User: The target is cytidine deaminase, with this sequence: MDYKNLVSKAFEGRKNAYAPYSNFKVGAAVLAEDGKVYTGCNIENASYGATNCAERTAIFKAISEGNRAIKAIAIVGVENDYTYPCGVCRQVIAEFASKDAEIILGKGESEYIVKTLDELLPGAFTKEDLNK

The starting minibinder is: GEKEKLKKAAEKLQKILKKIPFGRSEEYVKYEQEFYKLAKVIYDFYKDGKLEASEELGEDIIKLKELADIQQSPNLMHVLLKEVIKEVLEILNQ

The predicted pose of the binder on its target:
Amino acid sequence: MDYKNLVSKAFEGRKNAYAPYSNFKVGAAVLAEDGKVYTGCNIENASYGATNCAERTAIFKAISEGNRAIKAIAIVGVENDYTYPCGVCRQVIAEFASKDAEIILGKGESEYIVKTLDELLPGAFTKEDLNK
Amino acid sequence: GEKEKLKKAAEKLQKILKKIPFGRSEEYVKYEQEFYKLAKVIYDFYKDGKLEASEELGEDIIKLKELADIQQSPNLMHVLLKEVIKEVLEILNQ
Repeated sequence: MDYKNLVSKAFEGRKNAYAPYSNFKVGAAVLAEDGKVYTGCNIENASYGATNCAERTAIFKAISEGNRAIKAIAIVGVENDYTYPCGVCRQVIAEFASKDAEIILGKGESEYIVKTLDELLPGAFTKEDLNK
Repeated sequence: GEKEKLKKAAEKLQKILKKIPFGRSEEYVKYEQEFYKLAKVIYDFYKDGKLEASEELGEDIIKLKELADIQQSPNLMHVLLKEVIKEVLEILNQ
């Protein structure tokens, strides 16, 4: 997988973020099972509960195009540190992630770390738990 | 009592929040469950009439509770929690 390209796509998505309340822009890029990349950004709302995170924007785009699995997601925010997925988005990633899906946290367009779902959500509730 | 327990928890987390550069940092994630818990305790105090909160602070406490319940938008949570803790401690130190 080309991790730098996915991170670059996440920064492209970030440019369109609507974050007037936090002033913190987040971007995401999902590599879906169809081989396409779907980008997202955070879209805040004055009713804070109606805010949509960048990760969910990207994932839901991929799902709305007929995908049911994601292979990877890159997440970016500030250029001088890694940006972790939010709590609800870690569970949304778990819903659609393939077993060996990779979560890439970007720090500028050239630096990244790669995490597994287990590293971010040890013991997360999954659809496999429901099927038992 | 219970006000002193809230004050101590709020003071601890205020110190931690000052060292956290943004919501979604590794440091924020390390403490996020404690932030959610504090948000809910502050809401309970507010709901029970135990805080002499302004209308604006009351609205912020409700927003904070909503974010904590669904565990989303850590950047909004980070910004809002810092302000709410400051105001709550000002009230509790009177």

Reply: The structures and binding outcomes here are all predictions, with no measurements behind them.

User: Should I prioritize mutating binder proline 21 to lysine?

Reply: There is no particular reason to; predicted binding is about the same. Neither residue makes a lasting contact with the target from this loop position. The starting design remains the reference, the best so far.

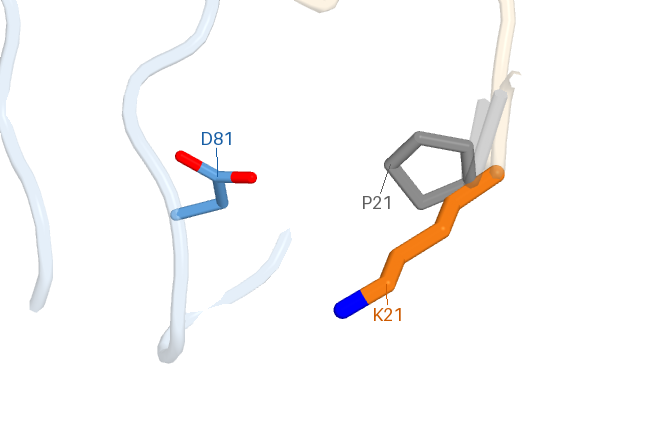
Binder proline 21 to lysine, with the old side chain in gray, the new one in orange and target Asp81 in blue. These views use one predicted model apiece and draw its polar contacts as dashes; the discussion ignores those that don't recur across predictions.

User: If the glutamate 26 to isoleucine variant were built, would it beat the reference?

Reply: Probably not; they are predicted to be even. Both side chains rest against target Tyr84 from helix 2, which suggests that this contact does not need a charge.

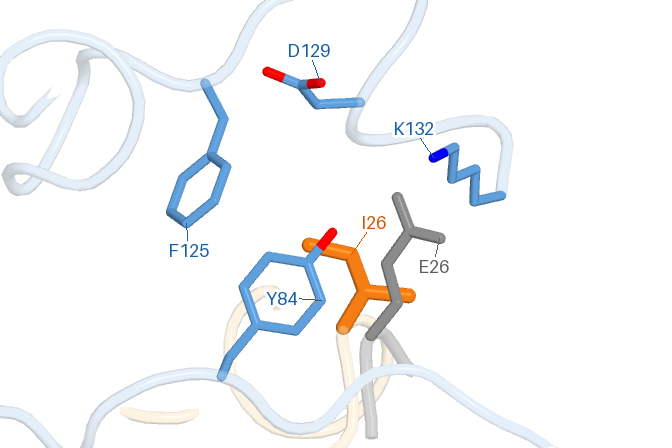
Binder glutamate 26 to isoleucine, with target Tyr84, Phe125, Asp129 and Lys132.

User: True or false: arginine 24 to valine strengthens binding.

Reply: False; predicted binding gets weaker. This loop arginine forms a salt bridge with target Glu55, lies against Val26 and Thr83, and hydrogen-bonds to the Tyr84 backbone. Short, uncharged valine cannot supply that salt bridge, a plausible cause, though the variant cannot be placed reliably on the target.

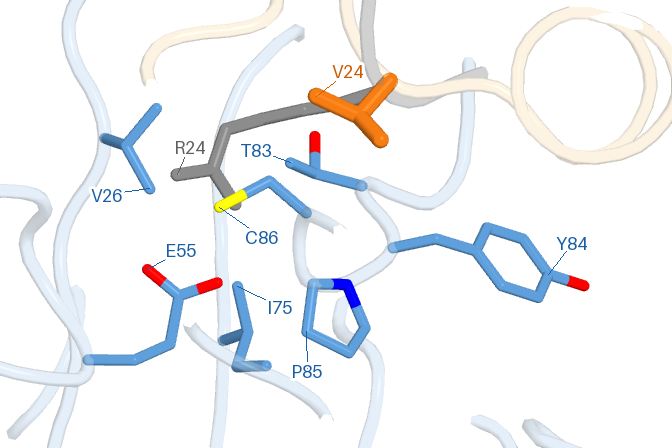
Binder arginine 24 to valine, with target residues including Val26, Glu55, Thr83 and Tyr84.

User: Gain, loss or no change from phenylalanine 22 to asparagine plus asparagine 75 to tyrosine?

Reply: Essentially no change in computed binding. In the binder's loop, Phe22 sits against target Phe24, Val78 and Asp81, while asparagine only grazes the last two. In helix 4, Tyr75 keeps the contact with target Phe24 and adds Val26. The effects may cancel, or both may be small.

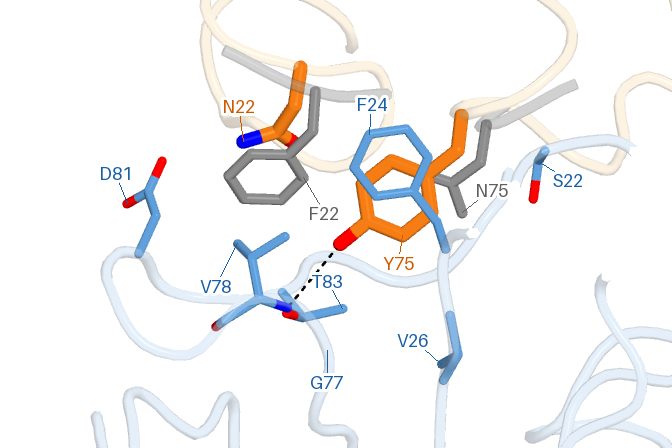
Binder phenylalanine 22 to asparagine and asparagine 75 to tyrosine, with target residues including Phe24, Val26, Val78 and Asp81.

User: Is isoleucine 70 to lysine bad news for binding?

Reply: No, good news: predicted binding rises, and this variant becomes the reference. Ile70 in helix 3 presses against target Gly49, whereas lysine only brushes Gly49 and Val88. Binder Gln72 also loses its hydrogen bond to target Arg56, so the contacts do not explain the gain.

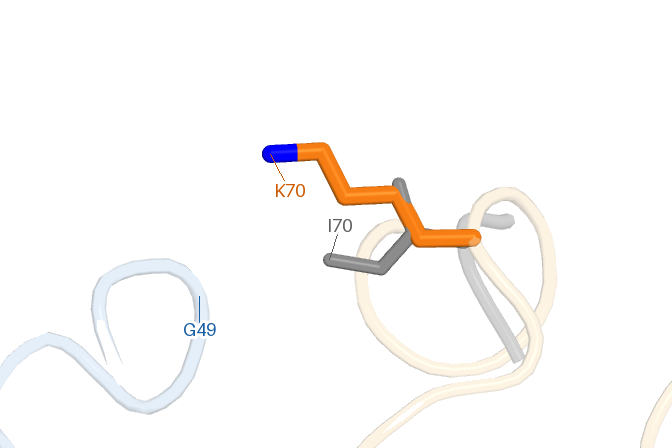
Binder isoleucine 70 to lysine, with target Gly49.

User: Does lysine 63 to arginine make this a weaker binder?

Reply: No, modelled binding is about the same. Either long, positive side chain in helix 3 lies against target Tyr48. Binder Lys70 gains a hydrogen bond to the backbone of target Gly49 without evident benefit, and the reference keeps Lys63.

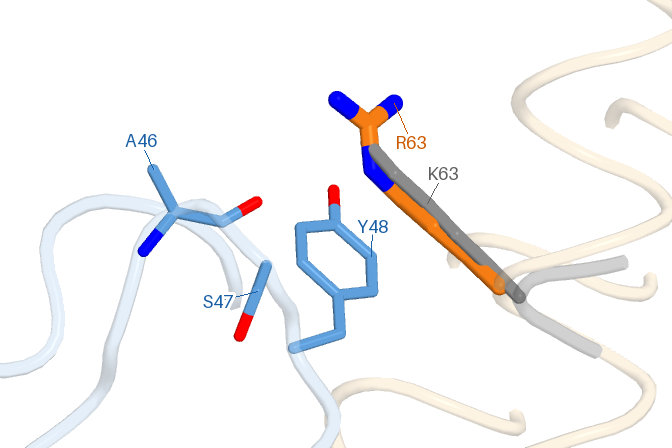
Binder lysine 63 to arginine, with target Ala46, Ser47 and Tyr48.

User: Does glutamate 32 to leucine deserve priority when I choose binders to make?

Reply: No, move it down the list; predicted binding falls. Glu32 in helix 2 forms a salt bridge with target Arg90, while leucine has no charge and scarcely reaches Gly87. Binder Gln71 also loses its backbone hydrogen bond with target Gly87. Both losses probably contribute.

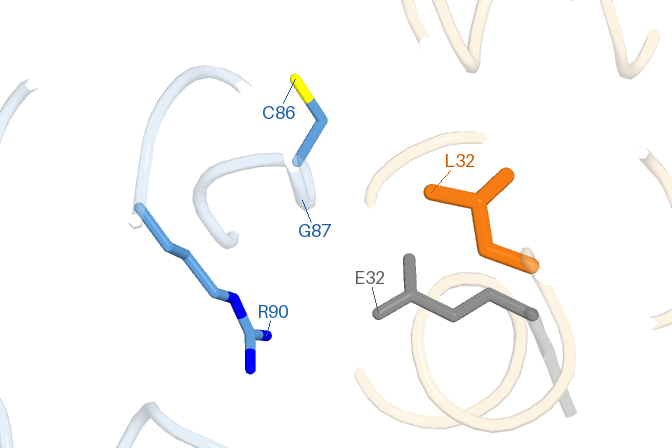
Binder glutamate 32 to leucine, with target Cys86, Gly87 and Arg90.

User: Would a phenylalanine 22 to aspartate variant outdo the reference?

Reply: Probably not; they are expected to bind about equally, so the reference stands. Aspartate still touches target Phe24 but gives up Val78 and Asp81. Elsewhere, binder Arg24 meets target Phe24, binder Ser73 meets target Thr51, and binder Lys70 hydrogen-bonds to the target's Gly49 backbone. The ring at position 22 appears dispensable.

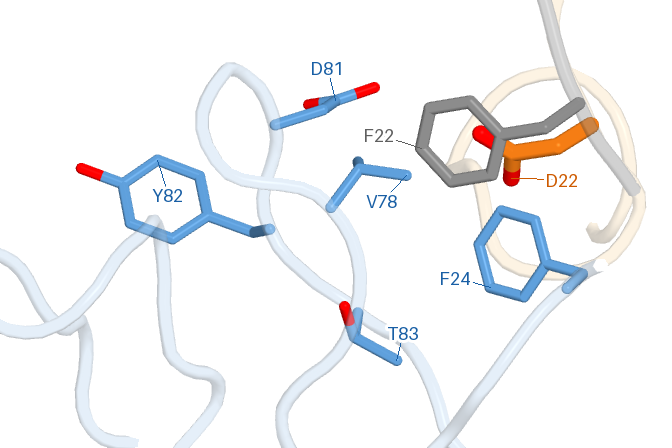
Binder phenylalanine 22 to aspartate, with target residues including Phe24, Val78 and Asp81.

User: True or false: phenylalanine 22 to serine with valine 79 to isoleucine strengthens binding.

Reply: True, predicted binding improves, and both mutations enter the reference. Ser22 keeps only the contact with target Phe24, while binder Arg24 and Ser73 again pick up target Phe24 and Thr51, respectively. In helix 4, Val79 has no stable partner, but the larger isoleucine reaches the target's own Ser22. That added packing may help, though neither mutation is tested alone.

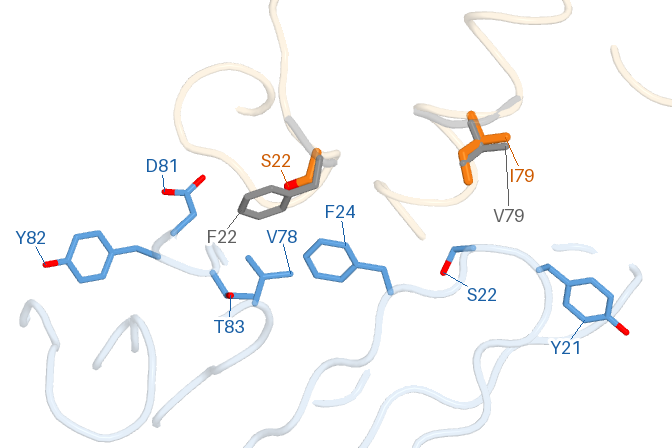
Binder phenylalanine 22 to serine and valine 79 to isoleucine, with target residues including Ser22, Phe24, Val78 and Asp81.

User: Valine 29 to glutamate with serine 73 to phenylalanine: gain, loss or no change?

Reply: A large predicted loss. Position 29 in helix 2 trades packing against target Tyr84 for a salt bridge with Arg90, while binder Glu32 loses its own bridge to that arginine. In the loop, Phe73 touches target Gly49 as well as Thr51. Binder Lys70 and Gln72 gain contacts, but Gln71 loses its packing and backbone hydrogen bond with target Gly87. Competition between the glutamates or a loop displaced by the bulky ring could be responsible.

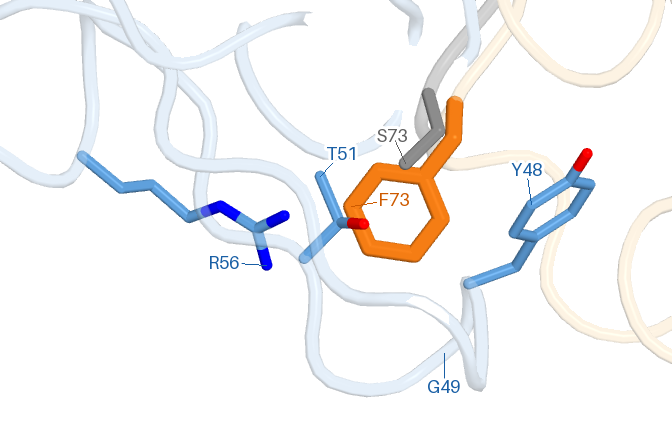
Binder serine 73 to phenylalanine, with target Tyr48, Gly49, Thr51 and Arg56.

User: Frankly, is glutamate 32 to tryptophan plus asparagine 75 to valine bad news?

Reply: Yes, computed binding suffers. Tryptophan gives up the salt bridge to target Arg90 and finds no lasting partner, while Val75 touches target Phe24 as asparagine does. Binder Val29 also leaves target Tyr84, and binder Gln71 loses its hold on target Gly87. The resemblance to the leucine variant points to position 32, without clearing Val75.

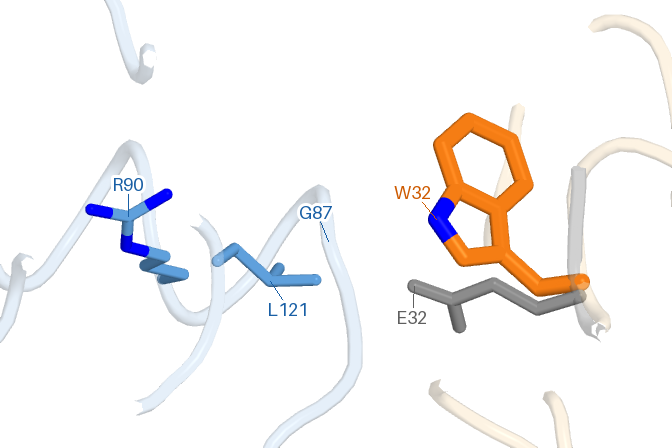
Binder glutamate 32 to tryptophan, with target Gly87, Arg90 and Leu121.

User: Do glutamate 32 to glutamine and leucine 76 to glycine together weaken the binder?

Reply: Yes, it is predicted to bind far more weakly, and no reliable bound arrangement emerges. In the reference, Leu76 of helix 4 nestles among target Tyr21, Ser22, Glu44, Tyr48 and Thr51. Glycine has no side chain to fill that space and tends to destabilize helices, while glutamine lacks the charge to pair with target Arg90. Their shares of the loss cannot be separated.

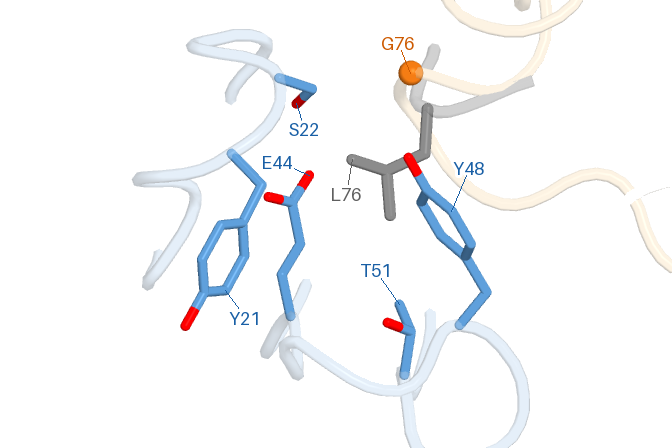
Binder leucine 76 to glycine, with target Tyr21, Ser22, Glu44, Tyr48 and Thr51.

User: Should I prioritize arginine 24 to valine combined with glutamate 26 to isoleucine?

Reply: No, deprioritize it; modelled binding falls. Val24 keeps contact with target Phe24 and Thr83 and the backbone-to-backbone bond with Tyr84. It loses the Glu55 salt bridge, the Val26 contact and arginine's side-chain bond to the Tyr84 backbone. Ile26 still rests on target Tyr84, and binder Gln72 adds packing against target Gly49. Since Ile26 alone is neutral in the starting design and Val24 alone is harmful, losing arginine is the likelier cause.

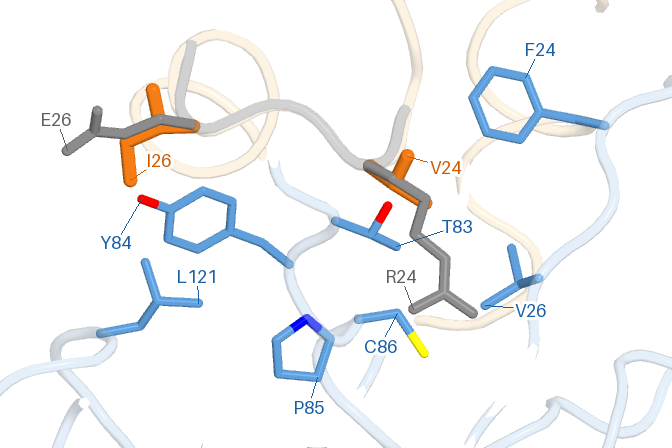
Binder arginine 24 to valine and glutamate 26 to isoleucine, with target residues including Phe24, Val26, Thr83 and Tyr84.

User: Assuming a variant with glutamate 32 to tyrosine and leucine 80 to phenylalanine were built, would it beat the reference?

Reply: Probably not; it is predicted to fall far short. Tyr32 leans on target Gly87 instead of pairing with Arg90, while Phe80 in helix 4 keeps leucine's contact with target Tyr48. Binder Val29 shifts from target Tyr84 to Arg90, and binder Gln71 again loses its backbone bond to target Gly87. New contacts, including a hydrogen bond from binder Glu66 to target Ser47, apparently cannot compensate. Either mutation may contribute.

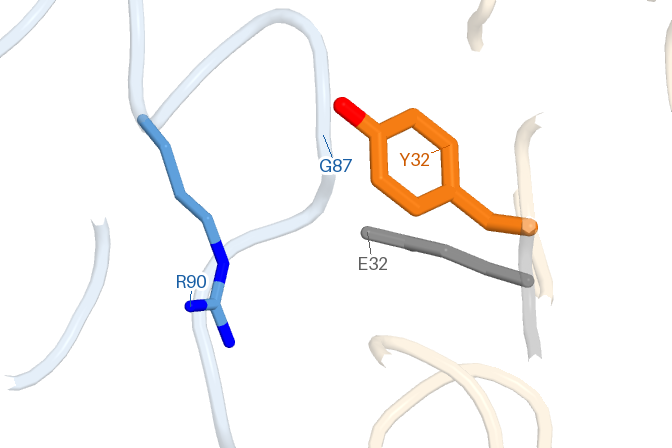
Binder glutamate 32 to tyrosine, with target Gly87 and Arg90.

User: True or false: asparagine 75 to tyrosine alone strengthens binding.

Reply: False; binding is expected to weaken. Tyrosine adds target Val26 to the existing Phe24 contact, but binder Ser22 and Arg24 both lose touch with target Phe24. The ring may displace them. The earlier neutral pairing with Asn22 starts from a different reference, so the cost may depend on the surrounding residues.

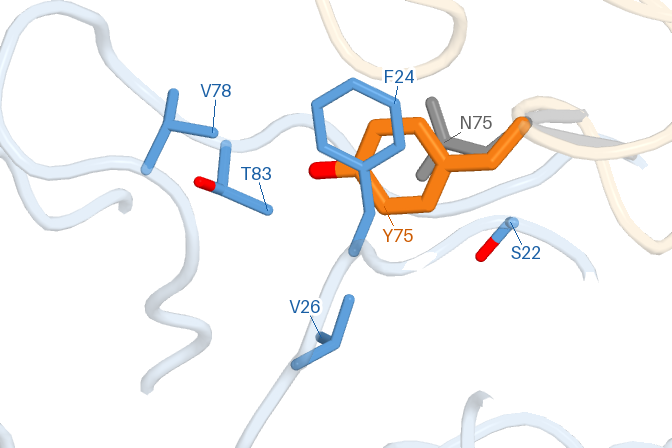
Binder asparagine 75 to tyrosine, with target residues including Phe24 and Val26.

User: Is proline 74 to aspartate a gain, a loss or no change?

Reply: A predicted gain, making this the reference. Proline sits against target Cys86, whereas aspartate only skims Cys86 and Thr51. In the same loop, binder Ser73 gains a hydrogen bond to the target's Gly87 backbone. Binder Gln72 now bonds to the backbone of target Tyr48 instead of Gly49 and Thr51, and stops packing against Val88. Removing the rigid proline may let the loop settle more favorably.

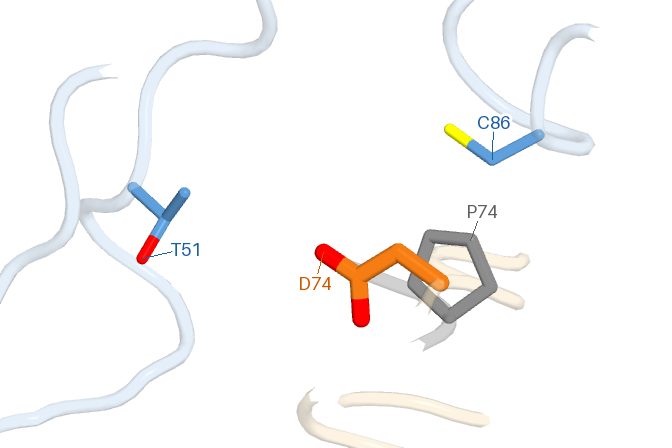
Binder proline 74 to aspartate, with target Thr51 and Cys86.

User: Which design is best overall?

Reply: The one combining isoleucine 70 to lysine, phenylalanine 22 to serine, valine 79 to isoleucine and proline 74 to aspartate. It is predicted to bind far better than the start, with a confidently modelled interface.

Its sequence is: GEKEKLKKAAEKLQKILKKIPSGRSEEYVKYEQEFYKLAKVIYDFYKDGKLEASEELGEDIIKLKELADKQQSDNLMHILLKEVIKEVLEILNQ

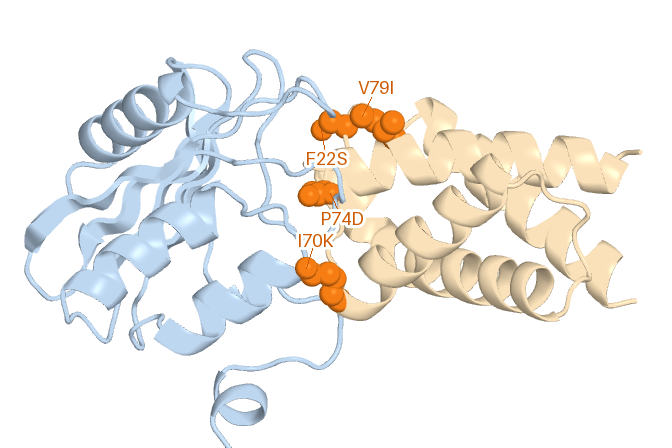
The whole final complex, with the target in pale blue, the binder in pale orange and side chains that differ from the start as orange spheres.

User: What does this target want from a binder?

Reply: The predictions favor two charged anchors: binder Arg24, which reaches target Glu55 and the Tyr84 backbone, and binder Glu32, which pairs with target Arg90. Every variant replacing either fares worse.

They also favor aliphatic side chains, with binder Leu76 among target Tyr21, Tyr48 and their neighbors, Leu80 on target Tyr48, Ile79 on target Ser22 and Val29 on target Tyr84, although this evidence comes from paired mutations.

Across binder positions 70 to 74, the preference is for polar residues, with hydrogen bonds to the target backbone at Tyr48, Gly49, Gly87 and Val88. Predicted binding falls whenever binder Gln71 loses its bond to target Gly87.

Binder positions 21, 22, 26 and 63 appear tolerant of the substitutions tried. Beyond preserving the anchors, the predictions favor avoiding tyrosine at 75 alongside binder Ser22 and, less certainly, glycine at 76, a competing acid at 29 and bulky rings at 73 or 80.